# Nanobody substitutions against a Corynebacterium ABC transporter domain-containing protein

The target is an ABC transporter domain-containing protein from Corynebacterium.

Target sequence: MLTIDADYGHSAALGHLNRSFDVGRVYGLKGPNGAGKSTLLQTLSGEIAPLNGTVFIDGAAPGSAAAAGSVISVGDPVFLPDLTVGEHFSVLSRRTGVDFTEIHELWALDQAILNSAVSDLSSGQRQRVYLAAQLYQPAKALLIDEPERHLDHTWIDFLAEELRHLAADGRCVVLASHSPAIFDACDEVVEIS

Starting nanobody, numbered sequentially along the chain: QVQLQESGGGLVQAGGSLRLSCTTSGFIRLFNLASWFRQAPGEEREFVGAINMKDGSTDYADSVEGRFTISRDNAKNTFYLQMNSLKTEDTAVYYCARSNGGLEAARSVDDYHVWGQGTQVTVSS

Predicted complex (target, then binder):
């Protein structure tokens, strides 16, 4: 269970939230750009400290040693330089224990893509590779910032269904999005003014 | 939500046998690794054995190899731990777990996020 009772912001509070986010559910953060959605996700992940108050994942502060491996942030794609896509997955498999074989098929990552350098991919292909790499790691909470970027409508529909599956697999999913299809997959929508 | 339920625990005399079951409910995809762990009082949770639910391959801790066997029934989404030649040091709470890893990741407790509630096995002399 991920819980927050805190002010979030970098120097001045952008907002305050007091709630819990339960395993098995998908939560959508809705609001205009600049309302603090990304800052809230970074606060929930422990990438930045709350300005005032607390955040807990199963009773431990995110980013603490006790919470190590409990949270995965999914934001803008980040890849190791000079690796092929397949090499990137091999590194992740060794670090996380995940077997990516079926996940590659699920995201249509064929051998040509796996043999490609990341720099040779289209933006849509890079987004699919990144989502396939990050969404399935063995974390209790997934904190996802605008996962629909660069995806066509068919892949957005697939992602919407996959978010429900990821929650059903025993994860808490909290996301920021502008996609109606993604919000239709959420169990709850949280307004961020 | 995926849920795991152990059954079959109990009291057994040393030298005896016991069979544990772990049934998975909810939608399951990509969770091919199925494992047994155990925890005695005051000790950390330790690996007992694992099965890949897709291909049936197995791995066992040295302490149980030759005595314990893991099998599966994919139609029932269930896997089993057959425990033979039980010793008093096998007394523990036994937990089942599932993950999307392969057998090479089976031995680390940290690679699992779906666990059962546990079932007590007590081996008396």
């Amino acid at each position: 269970m991920l819980t927050i009772d805190a002010d979030y912001g970098h120097s001045a509070a952008l907002g305050h939230l007091n709630r819990s986010f339960d395993v098995g559910r998908v939560y959508g953060l809705k609001g205009p750009n600049g309302a603090g959605k990304s800052t809230l996700l970074q606060t929930l992940s422990g990438e930045i400290a709350p300005l005032n108050g607390t955040v807990f994942i199963d009773g431990a502060a995110p980013g603490s040693a006790a919470a190590a491996g409990s949270v995965i942030s999914v934001g803008d794609p980040v890849f190791l330089p000079d690796l092929t896509v397949g090499e990137h997955f091999s590194v992740l498999s060794r670090r996380t224990g995940v077997d990516f074989t079926e996940i590659h098929e699920l995201w249509a990552l064929d051998q040509a893509i796996l043999n490609s350098a990341v720099s040779d991919l289209s933006s849509g292909q890079r987004q699919r590779v990144y989502l396939a790499a990050q969404l399935y790691q063995p974390a209790k909470a997934l904190l996802i910032d605008e996962p629909e970027r660069h995806l066509d409508h068919t892949w957005i529909d697939f992602l919407a269904e996959e978010l429900r599956h990821l929650a059903a697999d025993g994860r808490c999913v909290v996301l920021a999005s502008h996609s109606p299809a993604i919000f239709d997959a959420c169990d709850e929508v949280v307004e961020i003014s | 939500q995926v849920q795991l339920q152990e059954s079959g625990g109990g009291l057994v005399q040393a030298g005896g046998s016991l069979r544990l079951s772990c049934t998975t409910s909810g939608f399951i995809r990509l969770f091919n690794l199925a494992s047994w762990f155990r925890q005695a009082p005051g000790e950390e949770r330790e690996f007992v054995g694992a099965i890949n639910m897709k291909d049936g391959s197995t791995d066992y801790a040295d302490s149980v190899e030759g005595r314990f066997t893991i099998s599966r029934d994919n139609a029932k989404n269930t896997f089993y731990l057959q425990m033979n030649s039980l010793k008093t040091e096998d007394t523990a709470v036994y937990y089942c777990a599932r993950s999307n890893g392969g057998l090479e990741a089976a031995r680390s407790v940290d690679d699992y996020h779906v666990w059962g509630q546990g079932t007590q096995v007590t081996v008396s002399s």

All structures and binding outcomes described here come from computation, not experimental measurement.

## p.Arg29Lys

With p.Arg29Lys applied, predicted binding to the target is greatly reduced. In the parent sequence, meaning the best design so far, CDR1 residue Arg29 forms a salt bridge with target Glu162 and rests against target Leu106 and His165. The mutant cannot be placed reliably on the target. Because lysine keeps the positive charge, the longer reach or flat guanidinium group of arginine probably matters.

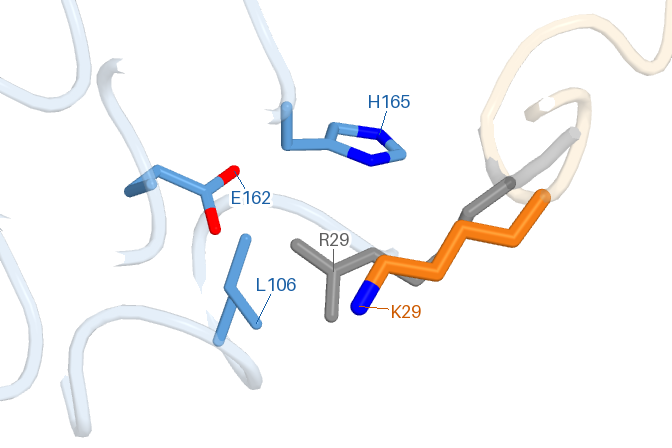
The p.Arg29Lys mutant is overlaid on the parent pose, with the old side chain gray, the new one orange and target Leu106, Glu162 and His165 blue. In every panel, a dashed line is a polar contact in that particular model; a bond that most other predictions lack is treated as absent in the text.

## p.Asn100Ile/p.Asp111Asn

The net result of p.Asn100Ile/p.Asp111Asn is much poorer predicted binding. In the parent CDR3, Asn100 lies against target Val98, pairs its backbone with that of target Asp99 and hydrogen-bonds to the backbone of target Tyr136. Binder Asp111 only grazes target Thr96, Gly97 and Pro138. No dependable complex emerges for the mutant. Position 100 has more to lose, but this pair cannot separate the effects.

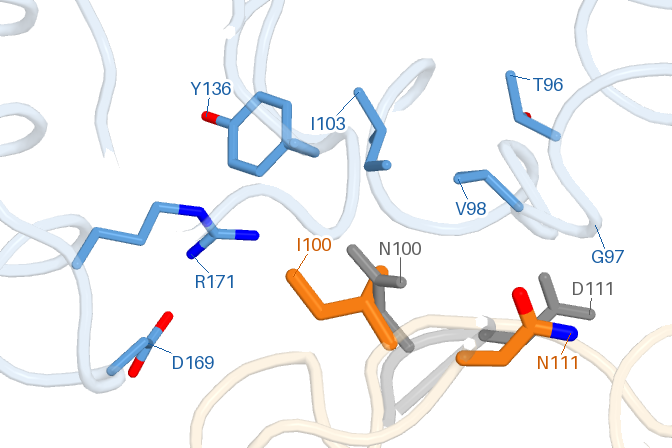
The p.Asn100Ile/p.Asp111Asn sites are shown with target residues including Thr96, Val98 and Tyr136.

## p.Asn32Lys

The expectation is that p.Asn32Lys weakens binding severely. CDR1 residue Asn32 hydrogen-bonds to Glu102 on a target helix. Lysine might seem a natural partner for glutamate, yet the mutant's binding geometry is uncertain. The longer side chain may not fit where a short amide does.

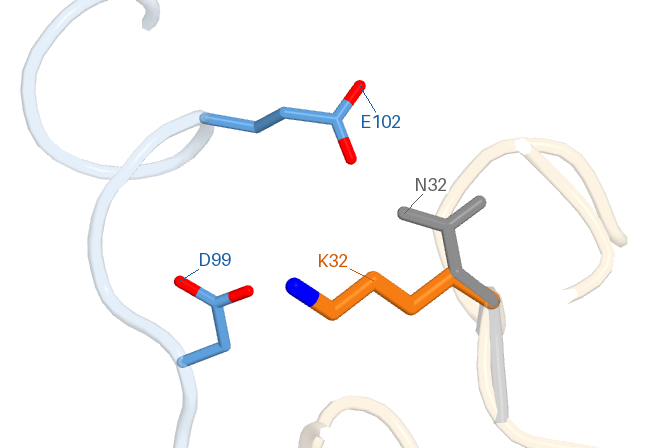
The p.Asn32Lys mutant is overlaid on the parent pose beside target Asp99 and Glu102.

## p.His113Leu

The p.His113Leu substitution merits attention because it greatly improves predicted binding. CDR3 residue His113 hydrogen-bonds to the backbone of target Asp169, whereas leucine settles against target loop residues Pro138, Ala139, Lys140 and Arg171. Proline, alanine and the aliphatic stems of lysine and arginine can offer a nonpolar surface. Covering it plausibly outweighs losing both the hydrogen bond and the contact of binder Arg29 with target Leu106. This mutant becomes the parent sequence.

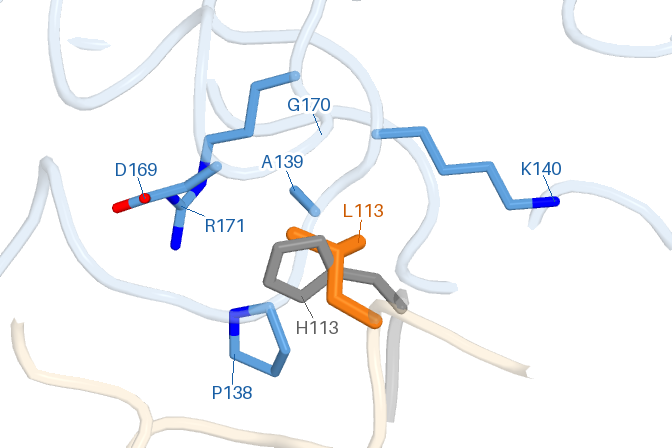
The p.His113Leu site is shown with target Pro138 to Lys140 and Asp169 to Arg171.

## p.Phe31Leu

Per the model, p.Phe31Leu probably raises affinity for the target. This CDR1 position lies against target Asp169 with either side chain, so the contacts do not explain the gain. A smaller aliphatic group may simply be easier to accommodate than a ring. Leu31 joins Leu113 in the parent sequence.

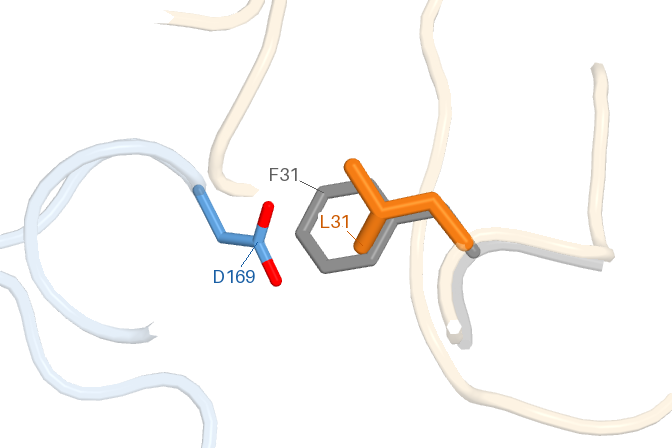
The p.Phe31Leu site is shown with target Asp169.

## p.Gly101Leu

After p.Gly101Leu, computed affinity is higher. CDR3 residue Gly101 makes only marginal contact with the target loop from Gly97 to Asp99, while leucine packs against Gly97. Binder Asp111 also gains contact with target Pro138, and binder Leu113 with target Gly170. Leucine may both add buried surface and restrict the flexibility of CDR3. The substitution is carried forward.

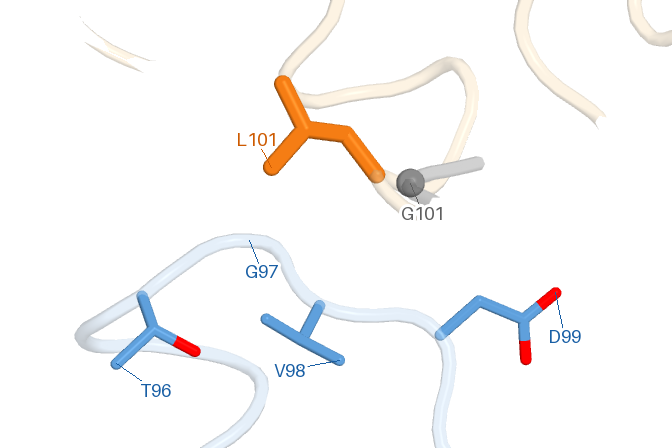
The p.Gly101Leu site is shown with target Thr96 to Asp99.

## p.Asn100Ile

With p.Asn100Ile applied alone, binding is predicted to fall sharply. Isoleucine preserves the backbone pairing with target Asp99 and packs against target Val98, Ile103 and Tyr136, while binder Arg29 regains target Leu106. However, the hydrogen bond to the Tyr136 backbone disappears. Added nonpolar contact apparently cannot replace this directional interaction, and Asn100 stays.

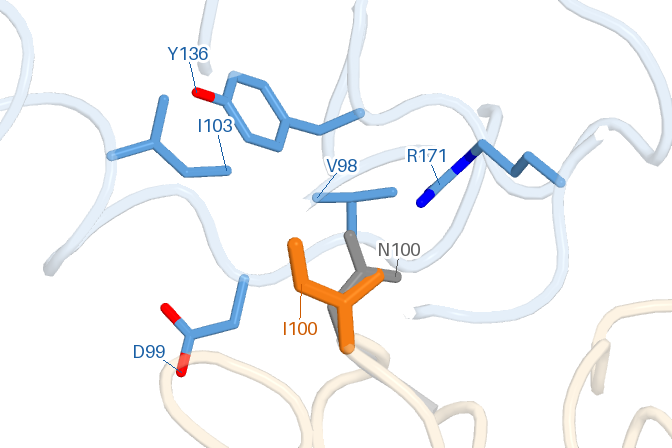
The p.Asn100Ile site is shown with target Val98, Asp99, Ile103, Tyr136 and Arg171.

## p.Asp111Gly

The net result of p.Asp111Gly is essentially unchanged predicted binding. Removing this CDR3 side chain leaves only a glancing contact with target Pro138, while binder Leu101 gains packing against target Val98. Either Asp111 contributes little or the changes offset each other. The parent sequence keeps aspartate.

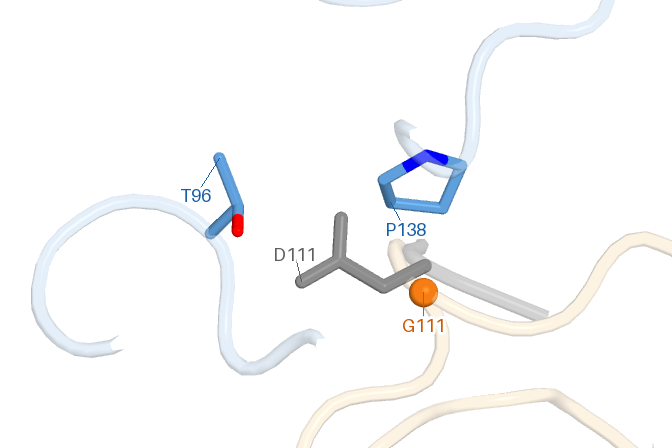
The p.Asp111Gly site is shown with target Thr96 and Pro138.

## p.Leu113Asp

The p.Leu113Asp substitution is expected to weaken binding drastically. Binder Leu113 covers target Pro138, Ala139, Lys140, Gly170 and Arg171, and the aspartate mutant yields no trustworthy arrangement. Although the nearby basic residues might suggest an acidic partner, a short carboxylate is costly to desolvate and probably cannot reproduce the packing of leucine.

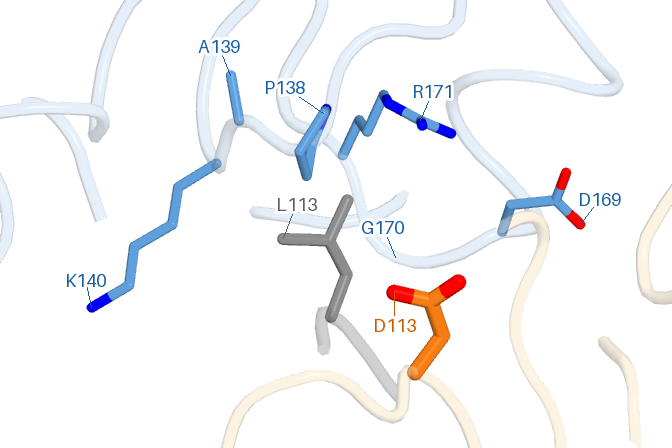
The p.Leu113Asp site is shown with target Pro138 to Lys140 and Asp169 to Arg171.

## p.Arg29Trp

The p.Arg29Trp substitution merits attention because it severely impairs predicted binding. In the current parent sequence, Arg29 pairs with target Glu162 and leans on target His165. Tryptophan offers a flat surface but no charge, and the mutant's placement is unresolved. Taken with the lysine mutant, this suggests that the site needs both the charge and the shape of arginine.

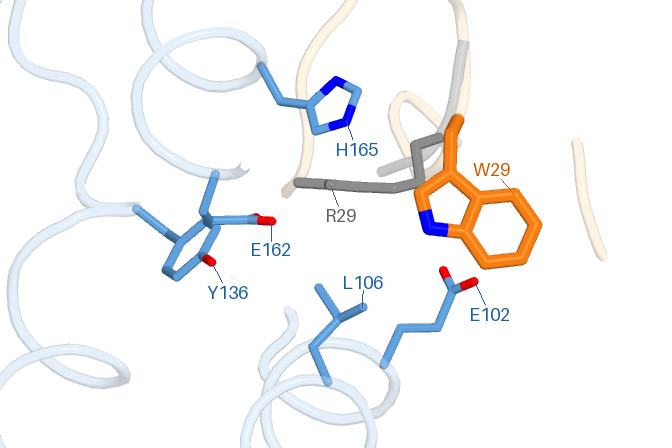
The p.Arg29Trp mutant is overlaid on the parent pose near target residues including Leu106, Glu162 and His165.

## p.Gly102Trp/p.Leu113Met

According to the model, p.Gly102Trp/p.Leu113Met probably lowers affinity. In CDR3, Trp102 keeps glycine's backbone hydrogen bond with target Gly97, adds hydrogen bonds to target Ser93 and the Val98 backbone, and lies against Asp99. Binder Met113 retains target Pro138, Ala139 and Arg171 but loses Lys140 and Gly170. Binder Leu101 gains target Val98 and Pro138 as binder Asp111 releases Pro138. A poorer fit at 113 could outweigh the additions, but neither substitution is isolated, and neither is kept.

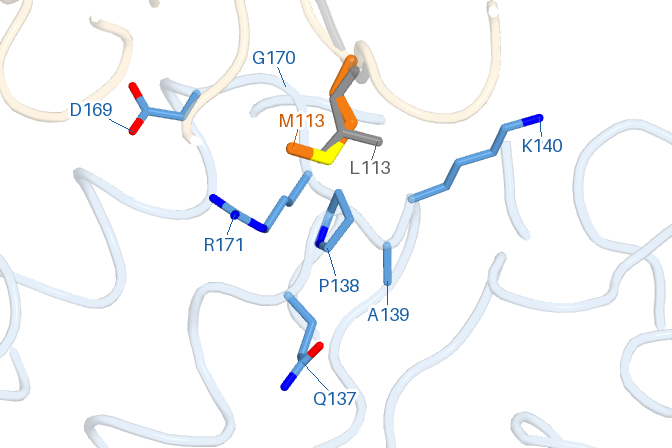
The p.Leu113Met site is shown with target Gln137 to Lys140 and Asp169 to Arg171.

## p.Asn32Gln/p.Gly102Glu

After p.Asn32Gln/p.Gly102Glu, modelled affinity is lower. Binder Gln32, longer by a methylene, loses the hydrogen bond to target Glu102 and finds no stable partner. The binder's new Glu102 keeps the backbone bond with target Gly97 and hydrogen-bonds to target Ser93, but presses against the similarly charged target Asp99. Binder Leu101 gains target Val98 and Pro138, while binder Asp111 loses Pro138 and binder Leu113 loses Ala139 and Lys140. The missing bond, repulsion and shifted packing may all contribute.

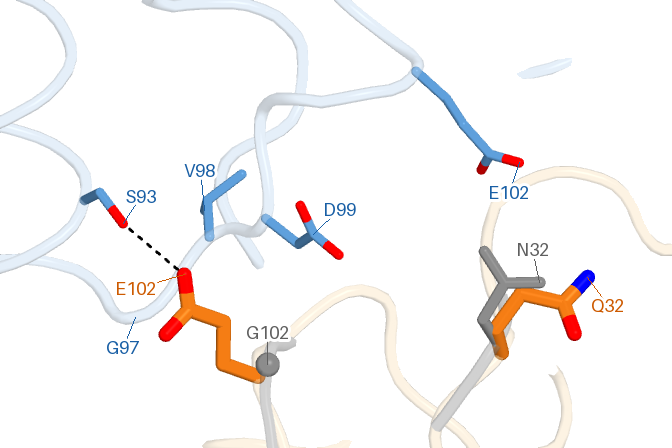
The p.Asn32Gln/p.Gly102Glu sites are shown with target Ser93, Gly97 to Asp99 and Glu102.

## p.Leu30Ser

With p.Leu30Ser applied, expected binding is greatly diminished. CDR1 residue Leu30 nestles among target Glu102, Ile103 and Leu106 on a helix and Tyr136 on a loop. Serine is probably too small and polar to fill this largely hydrophobic patch, and no convincing complex is obtained.

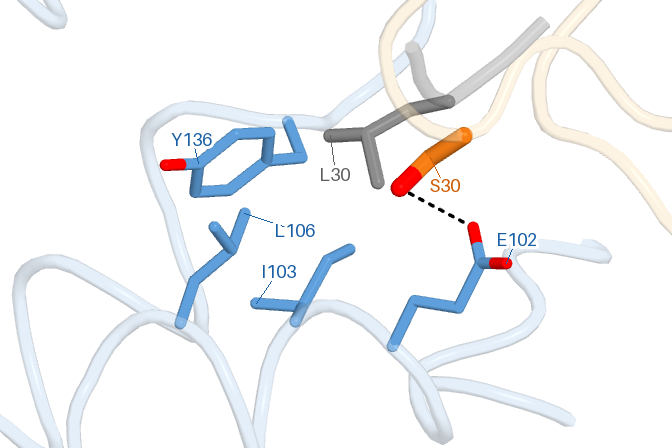
The p.Leu30Ser site is shown with target Glu102, Ile103, Leu106 and Tyr136.

## p.Lys54Asn

The net result of p.Lys54Asn is poorer predicted binding. Both side chains at this CDR2 position only brush target Glu102, so direct contacts do not account for the difference. Lys54 does form a salt bridge with that glutamate in the starting complex, which suggests that its positive charge is useful.

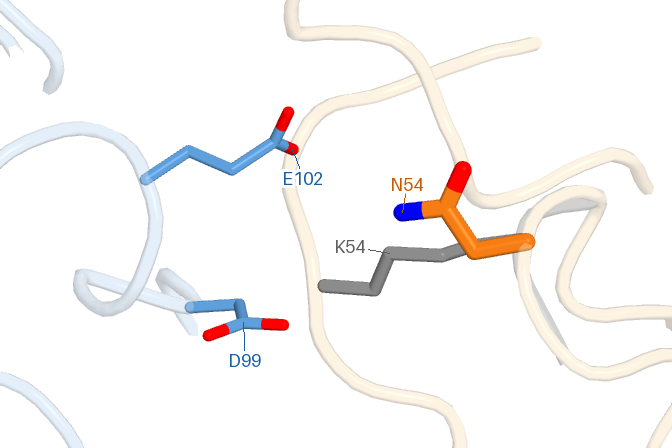
The p.Lys54Asn site is shown with target Asp99 and Glu102.

## p.Asn100Leu/p.Leu113Asn

The expectation for p.Asn100Leu/p.Leu113Asn is much weaker binding. The exchange removes the amide that bonds to the backbone of target Tyr136 and puts a polar group where leucine covered the target surface around Pro138 and Arg171. The mutant cannot be positioned with confidence. Earlier results at both positions make either substitution a plausible cause.

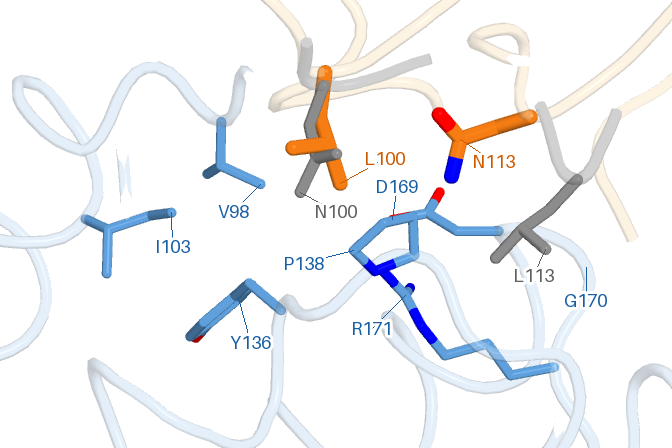
The p.Asn100Leu/p.Leu113Asn sites are shown with target residues including Val98, Tyr136, Pro138 and Arg171.

## p.Gly102Lys/p.Ser108Arg

The p.Gly102Lys/p.Ser108Arg pair merits attention because it improves predicted binding. Binder Lys102 keeps the backbone bond with target Gly97, hydrogen-bonds to target Ser93 and lies along Gly97 and Asp99, where its charge should be welcome. Further along CDR3, Ser108 has no persistent partner, whereas arginine reaches the backbones of target helix residues Arg94 and Arg95 with hydrogen bonds. Binder Arg29 also regains target Leu106. The gain cannot be assigned to either substitution, and both enter the parent sequence.

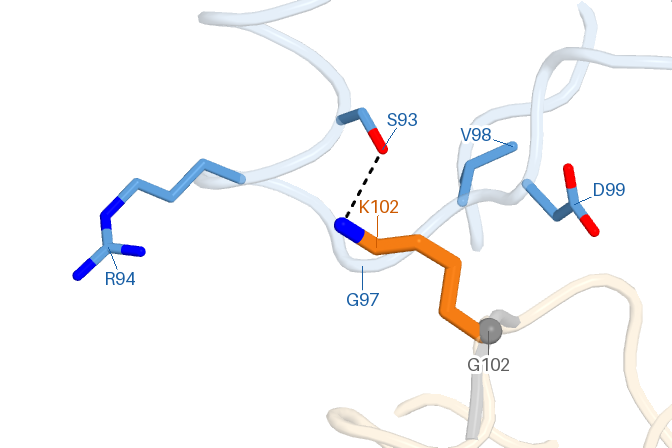
The p.Gly102Lys site is shown with target Ser93, Arg94 and Gly97 to Asp99.

## p.Leu113Tyr

Per the model, p.Leu113Tyr probably reduces affinity. Tyrosine keeps target Pro138, Gly170 and Arg171, adds packing against Asp169 and hydrogen-bonds to Arg171, but gives up Ala139 and Lys140. Binder Arg29 loses target Leu106, and binder Val114 loses target Asp169. The larger ring seems to fit between these target loops less well than leucine, despite the added bond.

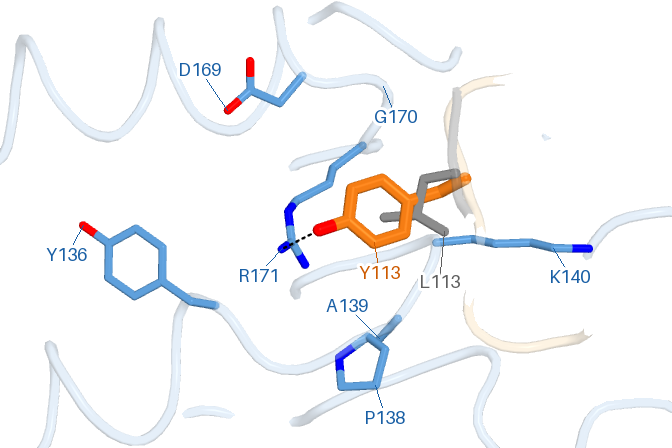
The p.Leu113Tyr site is shown with target Tyr136, Pro138 to Lys140 and Asp169 to Arg171.

## p.Leu31Ile

After p.Leu31Ile, predicted affinity is about the same. Binder Leu31 rests against target Asp169, which isoleucine hardly reaches. Close packing here therefore appears dispensable, and the earlier gain over phenylalanine may reflect removal of the bulky ring. Leu31 is retained.

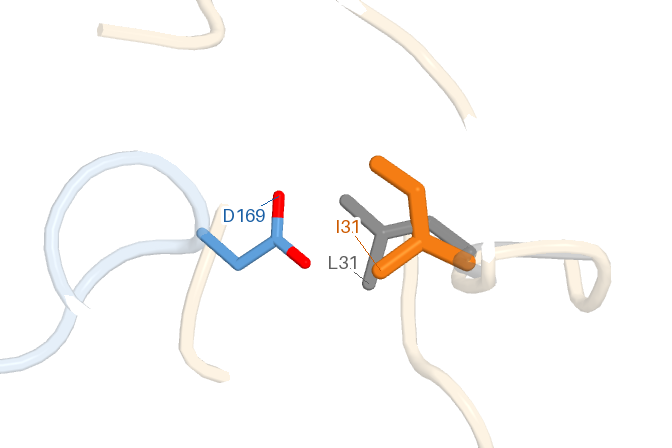
The p.Leu31Ile site is shown with target Asp169.

## Final sequence and target preferences

The best design carries p.Phe31Leu/p.Gly101Leu/p.Gly102Lys/p.Ser108Arg/p.His113Leu. Its interface is modelled with confidence, and its predicted binding is far better than that of the starting nanobody.

Final sequence: QVQLQESGGGLVQAGGSLRLSCTTSGFIRLLNLASWFRQAPGEEREFVGAINMKDGSTDYADSVEGRFTISRDNAKNTFYLQMNSLKTEDTAVYYCARSNLKLEAARRVDDYLVWGQGTQVTVSS

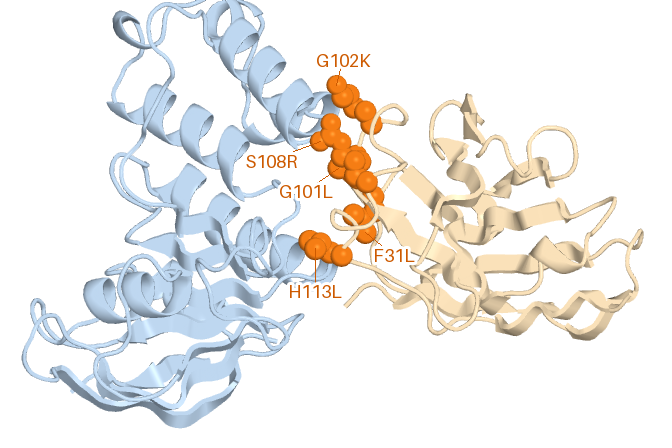
The whole final complex is shown with the target pale blue, the binder pale orange and side chains that differ from the start as orange spheres.

The predictions favor an interface carried mainly by CDR1 and CDR3. In CDR1, they favor arginine at 29 for target Glu162 and His165, leucine at 30 for the hydrophobic patch around target Ile103, and a short amide at 32 for target Glu102. Position 31 accepts leucine or isoleucine, and lysine is preferred to asparagine at CDR2 position 54.

In CDR3, they favor asparagine at 100 to bond with the backbone of target Tyr136, leucine at 101 against target Gly97, and especially leucine at 113 between the target loops bearing Pro138 and Arg171. Long basic side chains at 102 and 108 are favored as a pair, while position 111 tolerates loss of its side chain.

Changes to avoid in the binder are lysine or tryptophan at 29, a small polar residue at 30, longer side chains at 32, aliphatic residues at 100, and acidic or aromatic residues at 113. Against this target, an opposite charge or extra contacts do not by themselves ensure better predicted binding, and the side chain's shape and hydrogen-bonding groups appear to matter as well.